Reading a nanobody interface on the intraflagellar transport protein 22 homolog

The most distinctive residue of this site is an arginine on a strand of the target, with a lysine close by on a helix. Together they make a positively charged spot beside a greasy patch, so a binder has two kinds of surface to satisfy at once. The target is the intraflagellar transport protein 22 homolog from Aculeata, the stinging wasps, bees and ants, and the binder is a nanobody. Every structure here is predicted, and every outcome is computed from how the predicted interface scores; nothing has been measured.

Target sequence: MQALKLVVIGPLESGKTTVSNFLADASEIPYNYHPTYGVRILEAEAQGIIVNNKTISKDIEIWDCSGDYKFKTCWPAIRKDLHGVMLIYNAKKQNCLKEMQEFYDYFVTQTKLGPDMCVIFCYDPDRILSELPKSISSTFPKVSHVRCDIEESANKLQADFRLFLSSLMTKMQDYLDQEENTILTDNILFAK
Starting nanobody sequence: QVQLQESGGGLVMTGGSLRLSCAVSGRTSSVFFMAWFRQAPGKEREFVSGMFWIDGITYSADSVKDRFTISRDKTKNTVYLQMNSLKPEDTAVYYCAARDGVFTEQNSESDYYDYWGQGTQVTVSS

Predicted starting complex, target first:
Amino acid sequence: MQALKLVVIGPLESGKTTVSNFLADASEIPYNYHPTYGVRILEAEAQGIIVNNKTISKDIEIWDCSGDYKFKTCWPAIRKDLHGVMLIYNAKKQNCLKEMQEFYDYFVTQTKLGPDMCVIFCYDPDRILSELPKSISSTFPKVSHVRCDIEESANKLQADFRLFLSSLMTKMQDYLDQEENTILTDNILFAK
Amino acid sequence: QVQLQESGGGLVMTGGSLRLSCAVSGRTSSVFFMAWFRQAPGKEREFVSGMFWIDGITYSADSVKDRFTISRDKTKNTVYLQMNSLKPEDTAVYYCAARDGVFTEQNSESDYYDYWGQGTQVTVSS
């Protein structure tokens, strides 16, 4: 199977590039980065994914996408053949619900993805929230929603990302089993 | 789809122990969160303890975190609640609940759980 295509989208200055760099184990953050003007594609290998009680690794592509609406003409290409969506917002932003709904509608609702193939990250590096915003949780009750931080909760961000990838890979393996031979996969595992 | 069945409730004296079981059947995703809730007469349902099935990470309400332990047996598809040092205020109907396909920090909100068991009565006498 080819690498997982993960689209990272969200309002401007939500922390998308910082989170994307961390998850891809990138050693460099772009020097002039503030608003993303287009798309950056980061290639990485994700470890510790659990599928059918087995730990695997998987090649991933993180499509770190601008939240600026002037790039909407690029969105059809960005969403083509995507496997998952990471929707990121900043805890300090006042009113992001409408923007979050627009991104979700375009990248999830209008595609073949279900809500379980999307995760919402609340980027809260200063830990200003005592609880996640209920307005977002109530609007997306079937979408995973967690806080994240790079500096003091890096292990939690990695664990939540692995949980998301494990969900994606399990769902994709079920589709492959319907079209391919699950017995062959099991026989390979037992044929030592 | 997912079905939950509690057992192990009963009458116990203050300071005693009980272990509740929740058998899980039906289809589950890899992202599956199990929780125990309880409801005393005339009160709202409240979160007791919960865990992610895949990695075993647990969460417990402050009122029980030193006395109650949640655990699982993957081979039996069963979640347990070990209740020690029981107090009369622990008297309630205990419910097993589950959320399938979603993870969130809002684990204590009963409205976010799709599947519920029938409940098992725990009574702690003085």

Residues are numbered sequentially along each chain. The arginine is the target's R147 and the lysine is its K156. In the starting model the binder's E105, in CDR3, forms salt bridges with both and also hydrogen-bonds to the backbone of R147. Next to it, the binder's F103 covers the greasy patch, touching the target's V119, V146, L163 and F164, while its backbone pairs with S144 and H145. The binder's Q106 hydrogen-bonds to the target's S137, and its V102 and D114 both meet K142. From CDR1, S30 hydrogen-bonds to T170 and to the backbone of S166, and V31 rests on L163 and S167. From CDR2, I54 lies against I50 and L163. This starting design is the first baseline.

What happens if the binder's V102 becomes isoleucine while E109, also in CDR3, becomes glycine (V102I with E109G)? The pair underperforms the baseline in silico, and the baseline stays. V102 had been resting on the target's K142, while E109 had no steady contact with the target. The model does not place the variant with confidence, so no new contacts can be read. With two mutations made together, neither can be blamed yet.

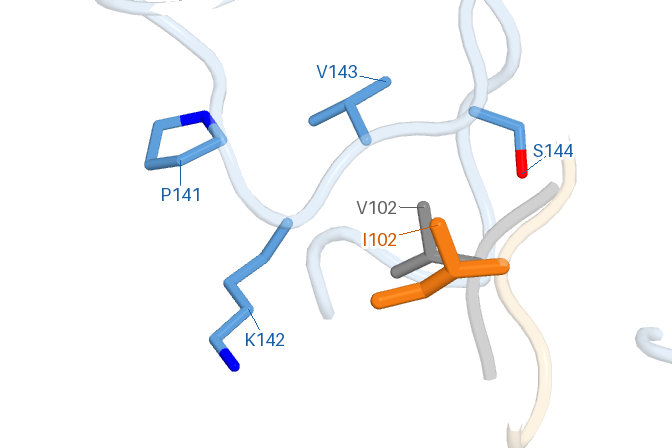
Close-up of V102I near the target's P141, K142, V143 and S144, with the old side chain gray, the new one orange and the target's residues blue. The close-ups each come from a single predicted structure, whose polar contacts are dashed; the text follows the consensus of the predictions, so the two can differ.

Does V102I on its own fare any differently? It too is disfavored by the calculation, and the baseline is unchanged. V102I is therefore enough to cause a loss without E109G, whose own effect remains unknown. Again the contact with K142 has no reliable replacement to compare. Isoleucine is as greasy as valine but slightly larger, so a tight fit around position 102 is a reasonable inference.

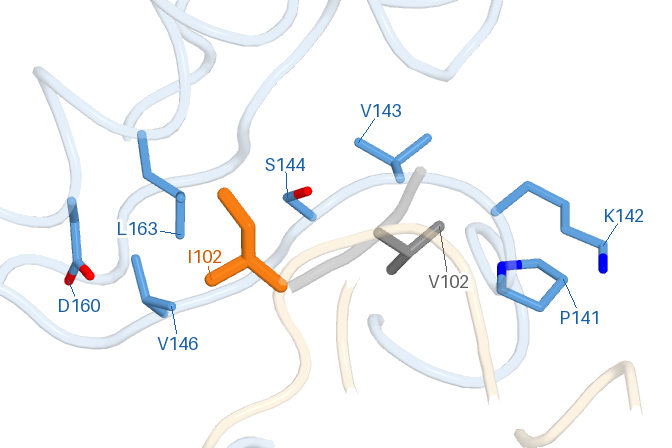
Close-up of V102I laid onto the earlier design's pose, with the target's K142, S144, V146 and L163 among the residues drawn.

The next round turns to the binder's Y112, near the end of CDR3, which lightly touches the target's S137 and S138. Can a small serine take its place (Y112S)? The mutation is predicted to be damaging, and the baseline is kept. The model offers no trustworthy position for S112. Serine lacks the tyrosine's broad aromatic ring, and losing that surface may be part of the cost, though the original contact was slight.

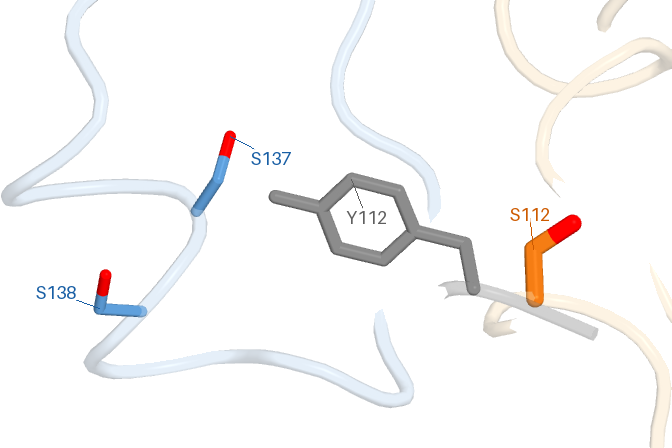
Close-up of Y112S beside the target's S137 and S138.

Now consider F103, the binder residue with the widest contact on the greasy patch. What if its whole side chain is removed (F103G)? The change outperforms the baseline in silico, and F103G is carried forward. G103 keeps only a light touch on the target's V146 and D160, and the whole pose shifts. The binder's V102 leaves K142, settles against L163 and F164, and gains a backbone hydrogen bond to S144. There are losses as well: S30 no longer hydrogen-bonds to T170, and E105 gives up its salt bridge with R147. One inference is that removing the bulky ring makes room for V102 to use the greasy patch instead.

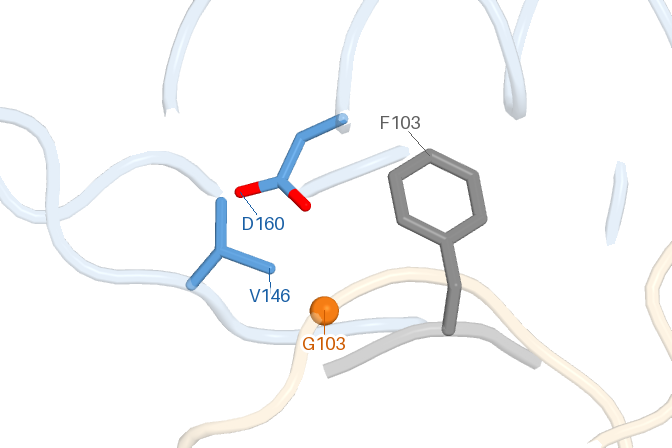
Close-up of F103G near the target's V146 and D160, with the old binder laid onto the new pose.

With glycine now at 103, could the neighboring glycine at 101 be filled with a large aromatic residue (G101F)? Predicted affinity falls sharply, and the baseline does not move. G101 only grazes the target's S144, and the phenylalanine variant has no dependable modelled position. The jump in size is the likeliest problem, since glycine has no side chain to accommodate and phenylalanine has a large one.

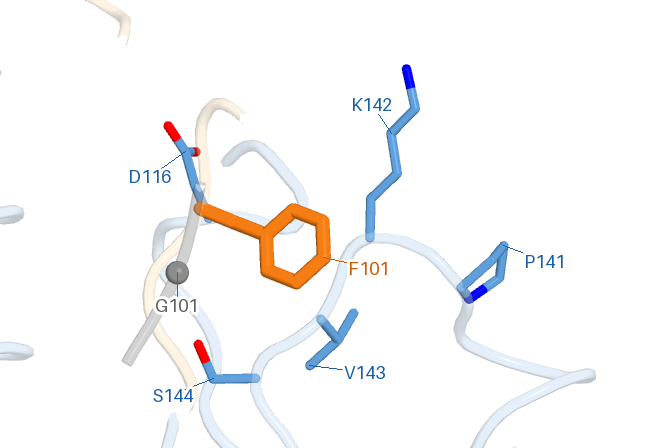
Close-up of G101F, with the target's D116, P141, K142, V143 and S144 drawn.

Two binder residues have no steady contact in the shifted pose: V31 in CDR1 and D100 in CDR3. What if V31 becomes threonine and D100 becomes leucine (V31T with D100L)? The pair is computed to be favorable, and both mutations join the baseline. T31 now rests on the target's T170, and L100 on D116. Elsewhere, the binder's I54 gains contact with L163 and S167, and V102 reaches V119. Swapping D100 for leucine also takes a negative charge away from the neighborhood of the acidic D116, which may help. Since the two changes arrive together, the gain cannot be assigned to either one.

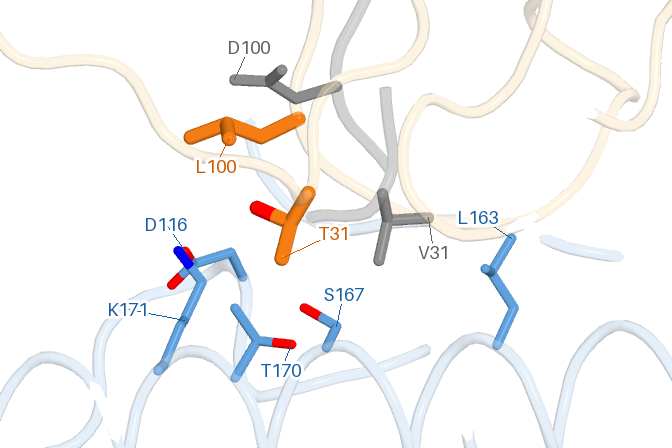
Close-up of V31T and D100L, with the target's D116, L163, S167, T170 and K171 drawn.

If a bare glycine leaves the greasy patch uncovered at 103, would a mid-sized leucine do better (G103L)? It is strongly disfavored by the calculation, so G103 stays in the baseline. On paper, L103 gains a good deal: it packs against the target's V146, D160 and L163, and its backbone bonds with S144 and H145. E105 also regains its salt bridge with R147. But the pose shifts again, V102 loses V119 and its backbone hydrogen bond to S144, and I54 loses S167. A side chain at 103 may compete with V102 for space, and the lesson is that more contacts at one residue need not make a better interface.

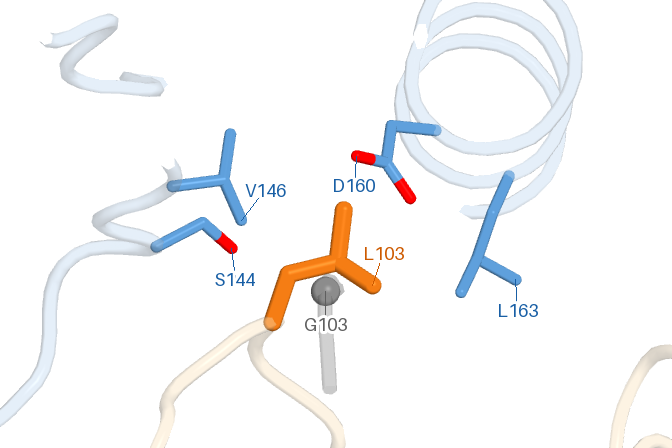
Close-up of G103L near the target's S144, V146, D160 and L163.

Next come two adjacent CDR3 residues, with T104 changed to isoleucine and E105 to proline (T104I with E105P). How much does the interface depend on this pair? The double mutation is predicted to be highly damaging, and the baseline holds. T104 only brushes the target's K156. E105 does far more: it forms a salt bridge with K156, hydrogen-bonds to the backbone of R147, and packs on L132 and V146, despite sitting near the like-charged D160. Proline has no charge with which to answer K156, which probably matters, but the pairing leaves the share of each mutation open.

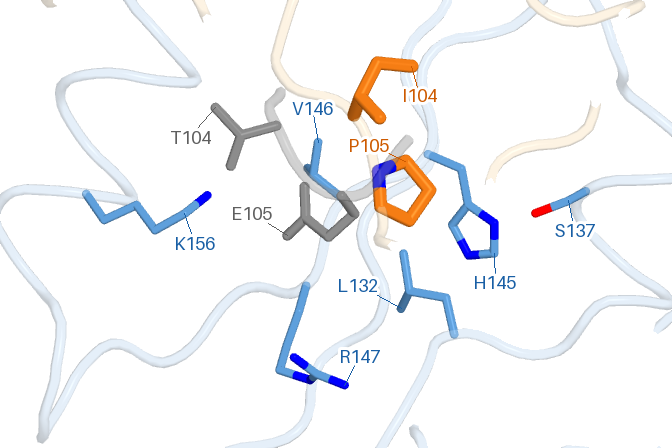
Close-up of T104I and E105P, with the target's L132, R147 and K156 among the residues drawn.

Can a binder residue matter without touching the target? D114 is such a case in the current pose, having no steady contact, and here it becomes asparagine (D114N). The mutation is computed to be unfavorable, and D114 is retained. N114 makes no steady contact either. The differences lie elsewhere: T31 loses T170, and I54 loses S166 and S167. Contacts at position 114 itself do not explain the result, and why those distant ones fade is unclear.

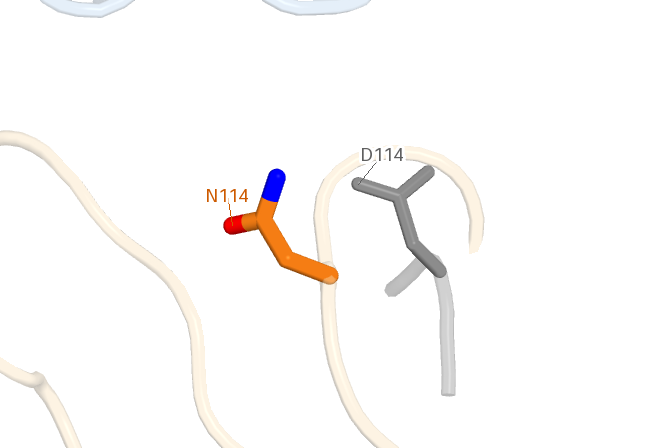
Close-up of D114N, where no target residue is close enough to be drawn.

What if L100 goes back to aspartate while Q106 becomes glutamate (L100D with Q106E)? This pair underperforms by a wide margin in silico, and the baseline remains. L100 had been resting on the target's D116 and Q106 on H145; the variant has no confidently modelled contacts to set against these. Both changes add negative charge, a plausible source of trouble, but the round alone cannot separate them.

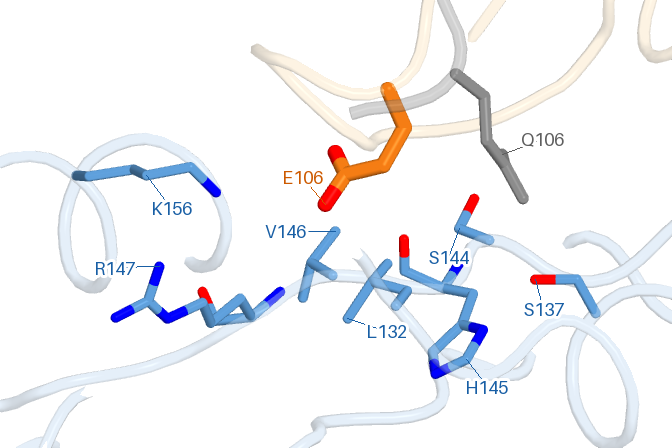
Close-up of Q106E laid onto the earlier design's pose, with the target's S137, H145, R147 and K156 among the residues drawn.

Is Q106E harmful when L100 is left alone? Yes: by itself it is predicted to be severely damaging, and Q106 stays. The contact with H145 again has no reliable successor. Glutamate is close to glutamine in size but carries a negative charge, so charge is the natural suspect, perhaps because E105 already supplies one next door. Q106E therefore suffices for a large loss, and the effect of L100D is still undetermined.

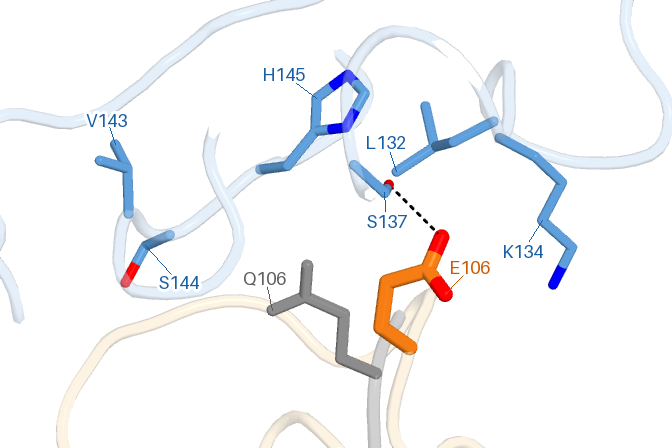
Close-up of Q106E, with the target's L132, K134, S137, V143, S144 and H145 drawn.

Back in CDR1, T31 has only the target's T170 for company. Would a long, positively charged arginine use the position better (T31R)? Predicted affinity rises, and T31R enters the baseline. R31 forms a salt bridge with the target's D116, hydrogen-bonds to both the side chain and the backbone of S167, and packs on T170 and K171. It does so despite the like charge of K171 nearby, and although Y112 loses its packing on S137. The pairing of opposite charges with D116 offers a simple explanation, and here a single mutation earns the gain.

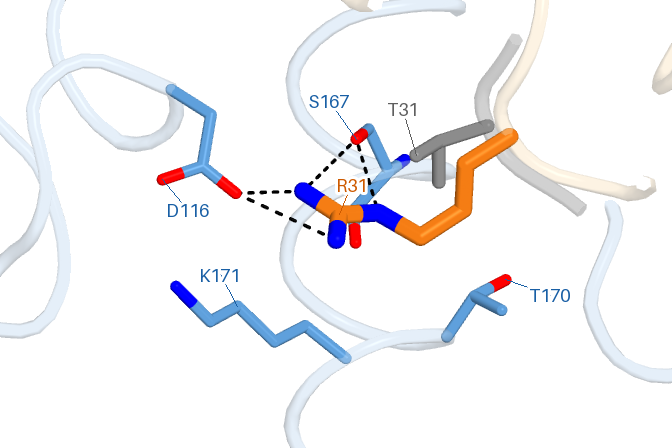
Close-up of T31R near the target's D116, S167, T170 and K171.

Does R31 change the verdict on leucine at 103 (G103L)? The mutation is again heavily disfavored by the calculation, and glycine remains. L103 packs on the target's S144, V146, D160 and L163 and restores the backbone bonds to S144 and H145, while E105 recovers R147. In exchange, V102 loses V119 and its backbone bond to S144, and I54 loses L163. The same inference fits: a side chain at 103 seems to disturb its neighbors more than it helps.

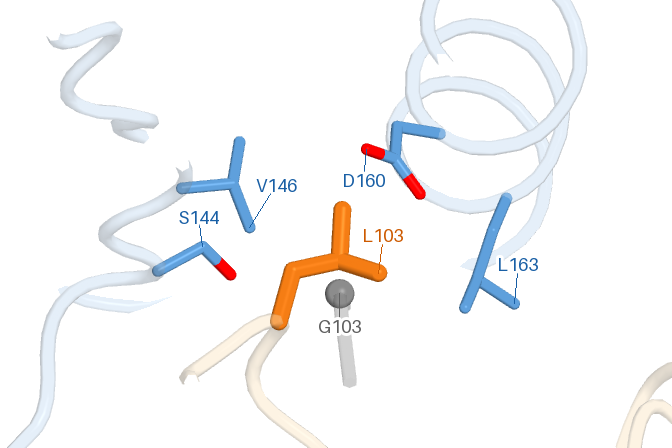
Close-up of G103L in the R31 background, with the target's S144, V146, D160 and L163 drawn.

And might phenylalanine at 101 be accepted in this background (G101F)? It is once more predicted to be very damaging, and G101 is kept. The light touch on S144 gives way to a variant the model cannot place with confidence. Bulk remains the simplest explanation.

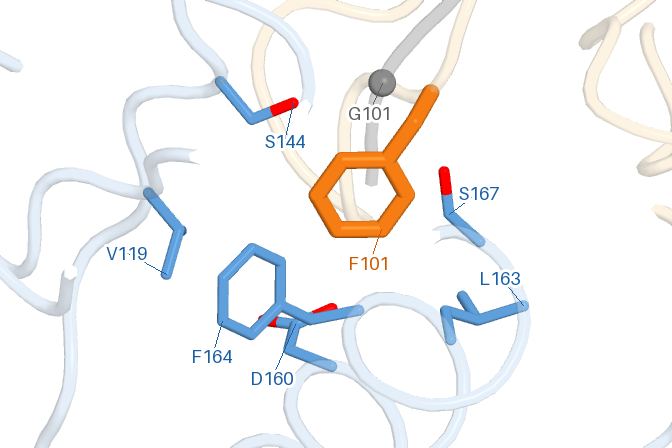
Close-up of G101F in the R31 background, with the target's V119, S144, L163 and F164 among the residues drawn.

Finally, S30 sits beside R31 and lightly touches the target's T170. Does one extra methyl group there matter (S30T)? The mutation is predicted to be tolerated, with essentially no change, so the baseline keeps S30. T30 makes the same light contact with T170, which fits a neutral result between two small, polar side chains.

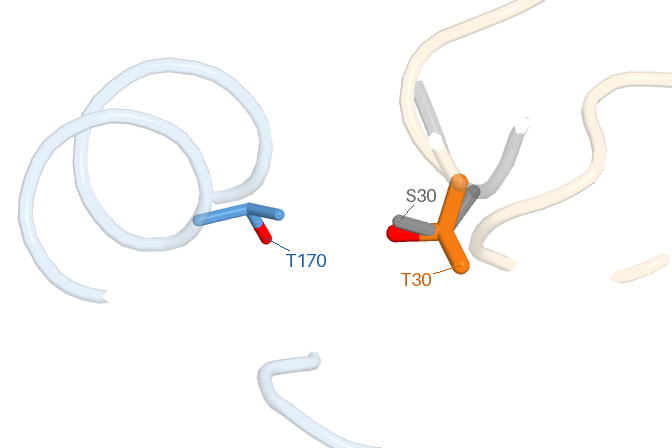
Close-up of S30T beside the target's T170.

The best design is therefore the baseline carrying V31R, D100L and F103G relative to the start, and it is predicted to be far better than that start.

Final nanobody sequence: QVQLQESGGGLVMTGGSLRLSCAVSGRTSSRFFMAWFRQAPGKEREFVSGMFWIDGITYSADSVKDRFTISRDKTKNTVYLQMNSLKPEDTAVYYCAARLGVGTEQNSESDYYDYWGQGTQVTVSS

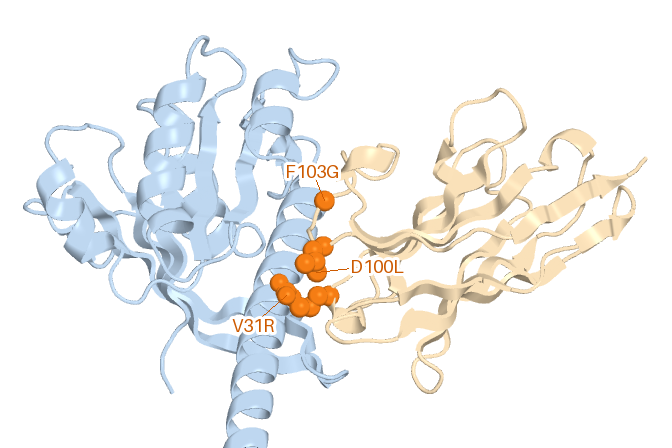
The whole final complex, with the target pale blue, the binder pale orange and the side chains that differ from the start shown as orange spheres.

What does this target want from a binder? The predictions favor a positive charge at binder position 31, where arginine can meet the target's D116 and S167. They favor a compact greasy residue at 102: valine lies on V119, L163 and F164, though isoleucine was tried only before the pose shifted. I54 and F52 in CDR2 add greasy contact around L163, and K74 in the framework hydrogen-bonds to N53; I54, F52 and K74 were never varied. At 105, an acid suits K156 and the backbone of R147, though its loss was tested only together with T104I. Keep 106 neutral, as glutamine, and keep the aspartate at 114, even though its role is unexplained. Y112, which hydrogen-bonds to S137 in the final model, is also worth keeping. Leucine at 100 came in with a favorable pair, so its own value is unproven. Above all, avoid bulk at 101 and 103, where the predictions favor glycine even when a larger side chain would touch more of the target.